# Mutating an antibody Fv against a DUF1905 protein

The target is a DUF1905 domain-containing protein from an unclassified Sphingomonas.

Target sequence: MTDSDDPTHEFETALWRWTPEPPAKGSWHFVTIDGEAADAIRALGFERRMLGGARGFGAVRLRASVNGVPFETSAFPQKESGGYLLPVKAAVRKAAGVGEGDLVTIGLWA

Starting Fv, numbered sequentially along each chain: VH: QVQLQESGPGLVKPSETLSLTCTVSGGSISGETWSWIRQPPGKGLEWIGYIILSGYTIYNPSLRSRVTISVDTSKNQFSLKLSSVTAADTAVYYCARTLNPYNGNYDIEAIWGQGTMVTVSS VL: DIQMTQSPSSLSASVGDRVTITCQASQDIIKDLNWYQQKPGKAPKLLIYDATTLQTGVPSRFSGSGSGTDFTFTISSLQPEDIATYYCQQNELEPYTFGLGTKVDIK

This is the structural model for those sequences.
Amino acid sequence: MTDSDDPTHEFETALWRWTPEPPAKGSWHFVTIDGEAADAIRALGFERRMLGGARGFGAVRLRASVNGVPFETSAFPQKESGGYLLPVKAAVRKAAGVGEGDLVTIGLWA
Amino acid sequence: QVQLQESGPGLVKPSETLSLTCTVSGGSISGETWSWIRQPPGKGLEWIGYIILSGYTIYNPSLRSRVTISVDTSKNQFSLKLSSVTAADTAVYYCARTLNPYNGNYDIEAIWGQGTMVTVSS
Amino acid sequence: DIQMTQSPSSLSASVGDRVTITCQASQDIIKDLNWYQQKPGKAPKLLIYDATTLQTGVPSRFSGSGSGTDFTFTISSLQPEDIATYYCQQNELEPYTFGLGTKVDIK
Repeated sequence: MTDSDDPTHEFETALWRWTPEPPAKGSWHFVTIDGEAADAIRALGFERRMLGGARGFGAVRLRASVNGVPFETSAFPQKESGGYLLPVKAAVRKAAGVGEGDLVTIGLWA
Repeated sequence: QVQLQESGPGLVKPSETLSLTCTVSGGSISGETWSWIRQPPGKGLEWIGYIILSGYTIYNPSLRSRVTISVDTSKNQFSLKLSSVTAADTAVYYCARTLNPYNGNYDIEAIWGQGTMVTVSS
Repeated sequence: DIQMTQSPSSLSASVGDRVTITCQASQDIIKDLNWYQQKPGKAPKLLIYDATTLQTGVPSRFSGSGSGTDFTFTISSLQPEDIATYYCQQNELEPYTFGLGTKVDIK
């Protein structure tokens, strides 16, 4: 019997690092989601907001994986592109053995 | 030295909107995680939500239908609006710069405002 | 939502005693756990992040350990100024949640 818990979308993309302008510190690691995967996230977010009685789109909580390492997170909409930013925490990056600039396989359950 | 100061009315009538502003001084608001947390008298802490990247918000699901957090970068401020308040919303409200949850390198010190008491009463 | 079960709810100890507080998460939060100190009438102050790392300026008598679901906060030698309520807080997954707190008093 096949594992029915496979991701609904799977794709390769680059892990990239966002750093604020100096002297500010801290940084974020993201993958950018576009295309059909972004459409699926948007539809999921709309469905949830419609069930709550409000319209519109914002951050969407979802299950994801990076190189098979599962985690939950929120995808943040990019207004101008229509895509999403998926942040990848340090613990997930360490478990997956990945860093900025690496190509990673992203799984989404959307 | 970064400092945060809450401001807004200390008394709000039931069914009205609680509105608070946090003024950030000694540093830039961009690029950090800006949070609202509340504490009912004599009780524990409840995370309300945060705003990041000057526009992306995540809210506690228990409050999501009633809460809006926004940022005004030109004034170096971020704000909280909580609609349709009841006595259950009486609490000390804190604004804070909280650690970046998506980067395991916490170079930035967590800093809280002093808190402001908001009472919901007729 | 991730529930944080903190124990004990209160304790009294003598100056110089070792104090231990535990925090249990309802699911694996890896090491995404923070410890806060709140003195009466004051805002919470972050003491420890990532389960084990002391925030700059925090005295070395404070320490944290654990990973996964079970975490421990220790004051190696309780001082009078350590009278406070201590909270654990997870930041692995929104909504971020706090334990109910442990009130620490001096005998």

All structures and binding changes here are computed predictions, not experimental observations.

## 1. VH Leu53 to Val

The modeled complex suggests that VH Leu53 to Val loosens binding, so the starting Fv remains the working design. This CDR-H2 leucine rests against target Trp18. The shorter valine may not reach the ring, though the mutant cannot be placed reliably enough to tell.

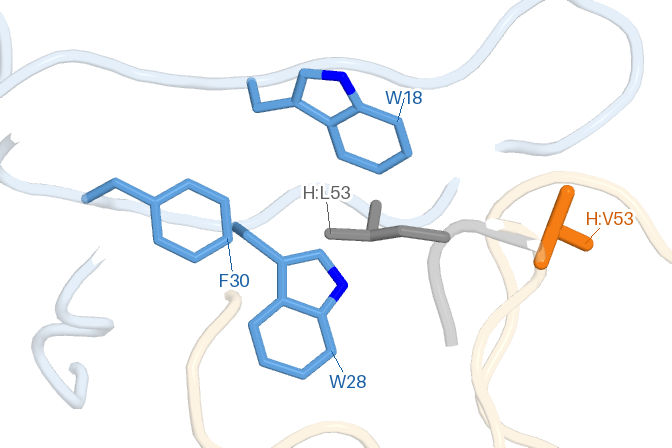
VH Leu53 to Val, with the old side chain gray, the new one orange, and target Trp18, Trp28 and Phe30 blue. Throughout, dashed lines are the polar contacts of just the one model drawn; the discussion ignores those that don't recur across predictions.

## 2. VH Gly31 to Ser and VH Ile58 to Ala

With VH Gly31 to Ser and VH Ile58 to Ala, predicted affinity is lower than the working design's, and neither is kept. In CDR-H1, Gly31 grazes target Trp18, Pro20 and Trp28, while Ile58 in CDR-H2 leans on target Phe76. The mutant's pose is uncertain, and the two effects cannot be separated.

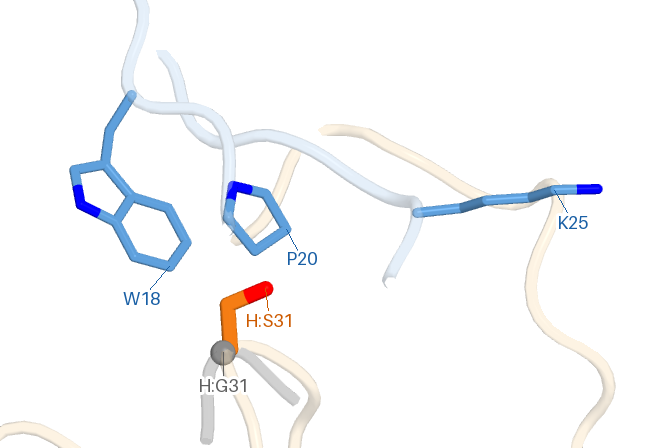
VH Gly31 to Ser, overlaid on the earlier pose, near target Trp18, Pro20 and Lys25.

## 3. VH Tyr50 to Arg

Introduced into CDR-H2, VH Tyr50 to Arg leaves computed affinity about the same, so tyrosine stays. Neither residue holds a lasting target contact, which may explain the tolerance. A new backbone hydrogen bond between VH Asn103 and target Ala90 brings no evident benefit.

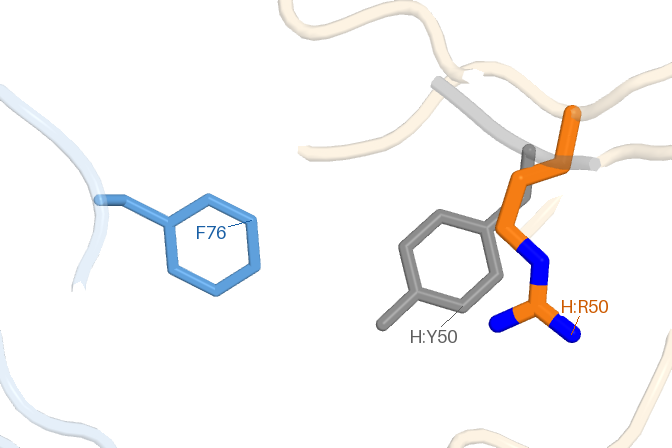
VH Tyr50 to Arg beside target Phe76.

## 4. VH Glu32 to Lys

For VH Glu32 to Lys, the predicted result is a loss of binding relative to the working design, which stands. This CDR-H1 glutamate brushes target Ala24 and Lys25. Reversing its charge could repel that lysine, but no dependable pose confirms it.

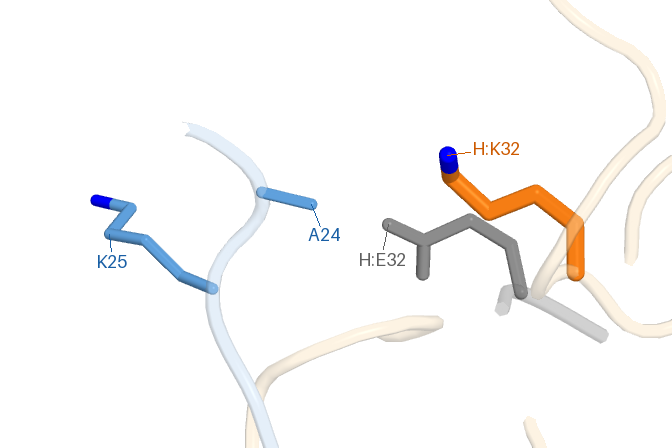
VH Glu32 to Lys near target Ala24 and Lys25.

## 5. VL Asn91 to Val

Modeling suggests that VL Asn91 to Val leaves binding essentially unchanged, and it is not adopted. Neither the polar amide nor the hydrophobic valine engages the target consistently, so this CDR-L3 side chain probably contributes little.

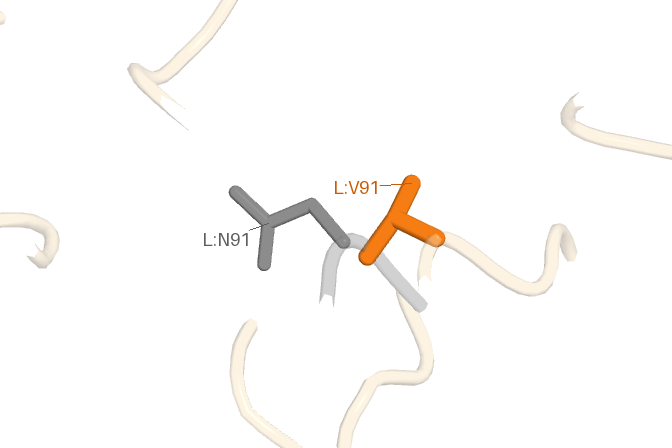
VL Asn91 to Val, with no target residue close enough to draw.

## 6. VH Pro101 to Met and VH Asn103 to Pro

The mutant combining VH Pro101 to Met and VH Asn103 to Pro has lower predicted affinity and is dropped. In the working design's CDR-H3, Pro101 skims target Lys89 and Asn103 hydrogen-bonds to the backbone of target Ser27. Proline at 103 would likely remove that bond and constrain the loop, but the pose is unresolved and either mutation could be responsible.

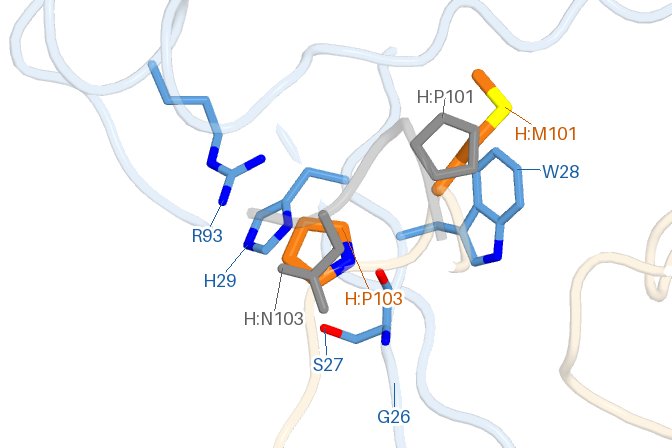
VH Pro101 to Met and Asn103 to Pro, overlaid on the earlier pose, with target Gly26 through His29 and Arg93.

## 7. VL Leu93 to Asp

Placed in CDR-L3, VL Leu93 to Asp improves predicted affinity and joins the working design. Leucine lies against two charged target residues, Arg61 and Glu72. Aspartate forms a salt bridge with Arg61, which apparently outweighs having the like charge of Glu72 nearby. VH Tyr102 also gains packing against target Val88 and a backbone hydrogen bond to target Arg93.

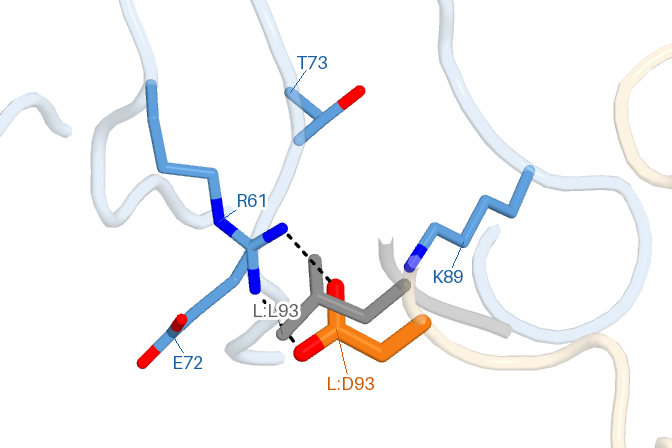
VL Leu93 to Asp among target Arg61, Glu72, Thr73 and Lys89.

## 8. VH Pro101 to Thr

For VH Pro101 to Thr, the computed result is a gain in binding, and the mutation is carried forward. In the working design, proline now shares a backbone hydrogen bond with target Ala90, whereas threonine only brushes target Arg61 and Lys89.

That local change does not explain the gain, but freeing CDR-H3 from proline's ring may let the interface resettle. VH Ser28 now meets target Pro23, and VH Leu53 reaches target Trp28. VH Tyr102 trades its hydrogen bond to target Thr73 for packing there, and stops packing against target Val88 and Lys89.

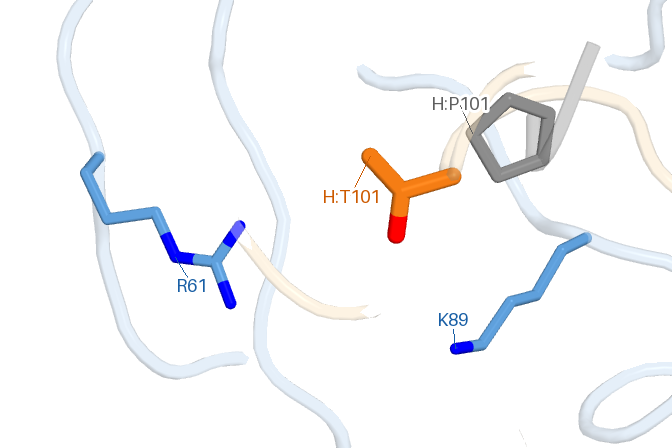
VH Pro101 to Thr, with the old binder overlaid on the new pose, near target Arg61 and Lys89.

## 9. VH Glu32 to Gly and VL Glu94 to Asp

The model suggests that VH Glu32 to Gly with VL Glu94 to Asp greatly loosens binding, so both are discarded. VH Glu32 lightly touches target Ala24 and Lys25, and VL Glu94 forms a salt bridge with target Arg55. Aspartate may be too short for that bridge, and glycine may slacken CDR-H1. With no trustworthy pose, both ideas remain guesses.

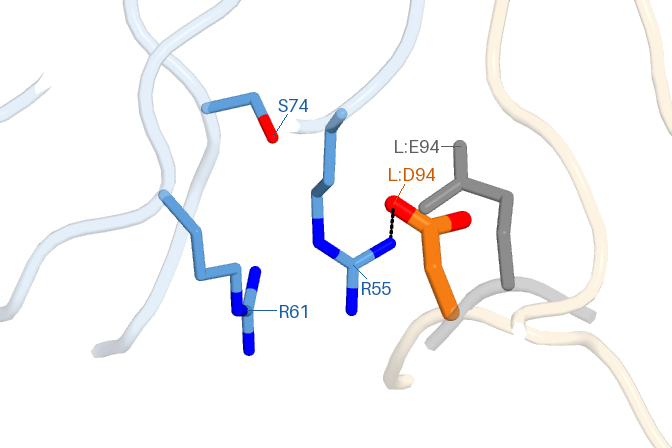
VL Glu94 to Asp with target Arg55, Arg61 and Ser74.

## 10. VH Ile52 to Met

Predicted affinity for VH Ile52 to Met is far below the working design's, so isoleucine stays. It sits in CDR-H2 against target Trp28 and Phe76, while the mutant finds no convincing placement. Methionine is also hydrophobic, so these rings seem to need isoleucine's compact, branched shape.

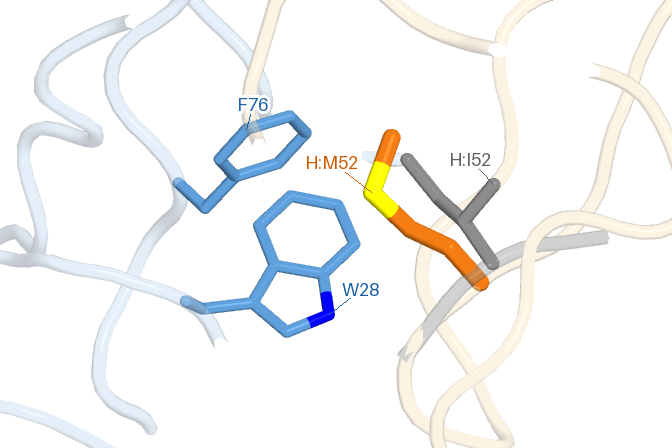
VH Ile52 to Met beside target Trp28 and Phe76.

## 11. VH Asn105 to Tyr

Introduced into CDR-H3, VH Asn105 to Tyr severely compromises modeled affinity and is left behind. Asparagine fits against target Ala90. A bulky ring may overcrowd that spot, although the mutant's geometry is too uncertain to say.

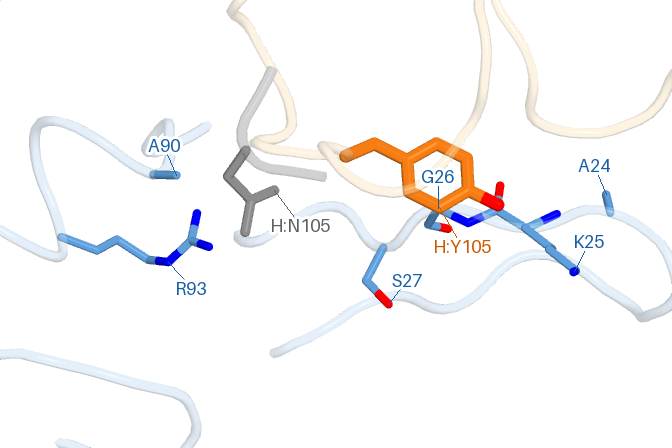
VH Asn105 to Tyr, overlaid on the earlier pose, near target Ala24 through Ser27, Ala90 and Arg93.

## 12. VH Tyr56 to Leu

For VH Tyr56 to Leu, the prediction is a loss of binding, leaving the working design unchanged. This CDR-H2 tyrosine contacts target Phe57 and Phe76 and hydrogen-bonds to the backbone of target Pro77. Leucine, lacking both ring and hydroxyl, keeps only Phe76, a plausible reason for the loss. The pose also shifts, with VH Tyr102 giving up target Ser74 while hydrogen-bonding to target Thr73.

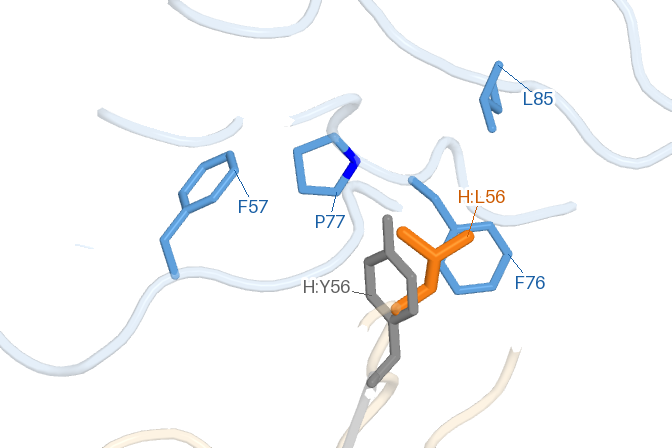
VH Tyr56 to Leu among target Phe57, Phe76, Pro77 and Leu85.

## 13. VH Tyr56 to Leu and VH Gly104 to Asp

The modeled complex suggests that VH Tyr56 to Leu plus VH Gly104 to Asp tightens binding, and both enter the working design. Leucine again keeps only target Phe76. Where glycine has no stable contact, Asp104 in CDR-H3 nestles against target Ser27 and pairs with its backbone, hydrogen-bonds to target His29, and forms a salt bridge with target Arg93.

The pose shifts, adding hydrogen bonds from VH Thr101 to target Lys89 and from VH Tyr102 to target Arg61. Since Leu56 alone is unfavorable, aspartate earns the credit, probably through its new polar network.

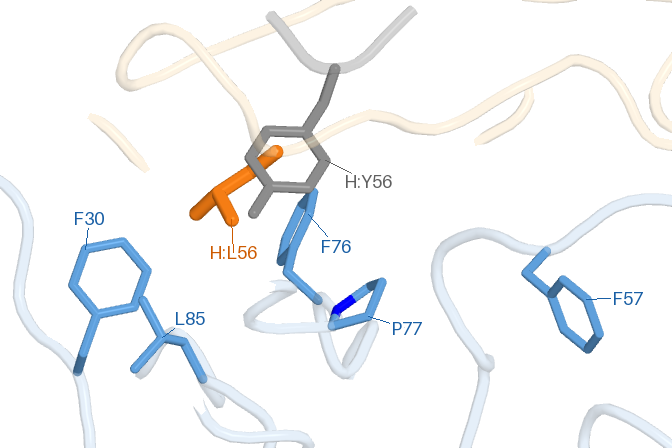
VH Tyr56 to Leu with target Phe30, Phe57, Phe76, Pro77 and Leu85.

## 14. VH Gly31 to Val and VH Tyr59 to Ile

With VH Gly31 to Val and VH Tyr59 to Ile, computed affinity is lower, and neither is retained. Valine turns glycine's glancing contacts into packing against target Pro20 and Ala24, while position 59 has no persistent contact either way. These contacts do not explain the loss.

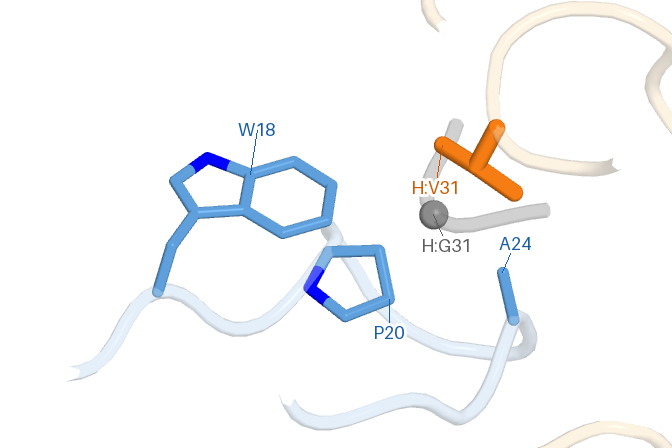
VH Gly31 to Val near target Trp18, Pro20 and Ala24.

## 15. VH Ile58 to Met and VH Tyr102 to Arg

Introduced together, VH Ile58 to Met and VH Tyr102 to Arg compromise predicted affinity and are set aside. Methionine preserves isoleucine's contacts with target Ala59 and Phe76. Arginine keeps target Trp28 and Pro87 and hydrogen-bonds to target Thr73, but loses tyrosine's packing against target Phe76 and Lys89 and its hydrogen bonds to target Arg61 and Ser74. It also puts positive charge beside Arg61, making it the likelier cause, though it is not tested alone.

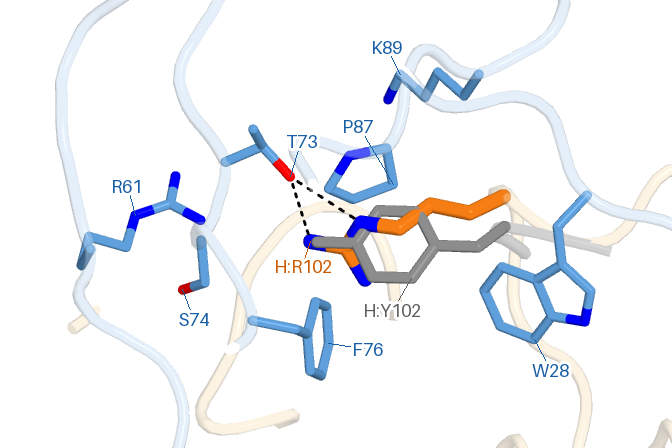
VH Tyr102 to Arg among target Trp28, Arg61, Thr73, Ser74, Phe76, Pro87 and Lys89.

## 16. VH Glu32 to Tyr and VH Ile58 to Ala

For VH Glu32 to Tyr with VH Ile58 to Ala, the predicted result is a gain in binding over the working design, and both are kept. Tyrosine settles against target Ala24, which glutamate only grazes, while alanine largely withdraws from target Ala59 and Phe76.

VH Thr57 gains a backbone hydrogen bond with target Ala59, and VL Glu94 a hydrogen bond to target Ser74. The smaller alanine may let the backbones approach, but neither mutation can be credited separately.

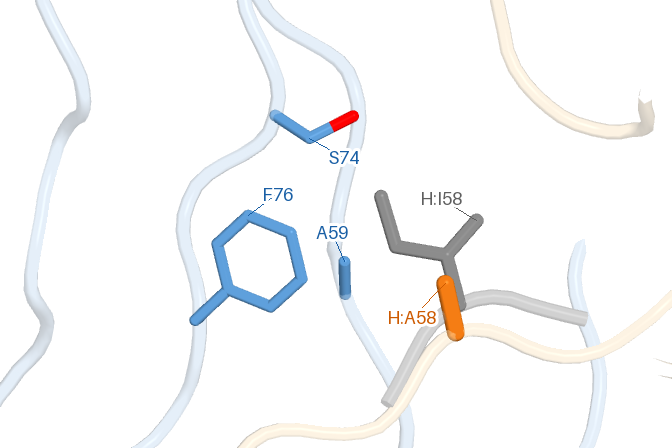
VH Ile58 to Ala near target Ala59, Ser74 and Phe76.

## What this target wants

The best design carries VH Tyr32, Leu56, Ala58, Thr101 and Asp104 with VL Asp93, and is predicted to bind far better than the starting Fv.

Final sequence: VH: QVQLQESGPGLVKPSETLSLTCTVSGGSISGYTWSWIRQPPGKGLEWIGYIILSGLTAYNPSLRSRVTISVDTSKNQFSLKLSSVTAADTAVYYCARTLNTYNDNYDIEAIWGQGTMVTVSS VL: DIQMTQSPSSLSASVGDRVTITCQASQDIIKDLNWYQQKPGKAPKLLIYDATTLQTGVPSRFSGSGSGTDFTFTISSLQPEDIATYYCQQNEDEPYTFGLGTKVDIK

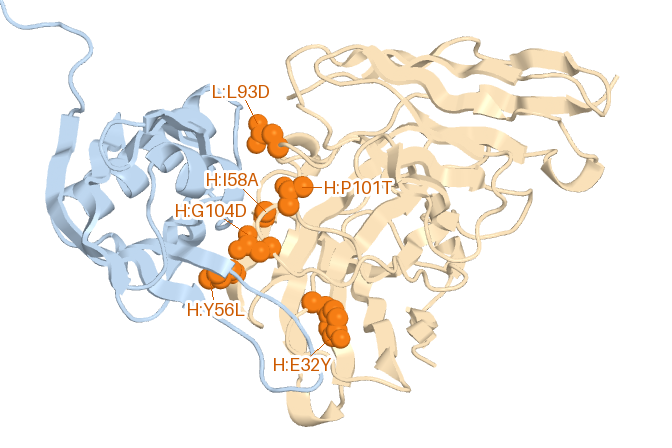
The final complex, with the target pale blue, the binder pale orange and the changed side chains as orange spheres.

The predictions favor well-fitted hydrophobic side chains over the target's aromatic patch of Trp18, Trp28, Phe30 and Phe76. VH Ile52, Leu53 and Leu56 supply them, along with VH Tyr102, which combines ring packing with hydrogen bonds. At the edge, aromatic VH Tyr32 and small VH Ala58 are favored as a pair.

Around that patch, they favor acidic residues facing the target's basic ones: VH Asp104 at Arg93, VL Asp93 at Arg61 and VL Glu92 at Lys89. Small polar side chains at VH 101 and 103 add hydrogen bonds.

The same predictions argue against methionine at VH 52, a shorter side chain at VH 53, a bulky ring at VH 105, lysine at VH 32, and VH Leu56 without Asp104. Less certainly, since the evidence comes from double mutants, they discourage enlarging VH Gly31, shortening VL Glu94, and placing proline at VH 103 or arginine at VH 102.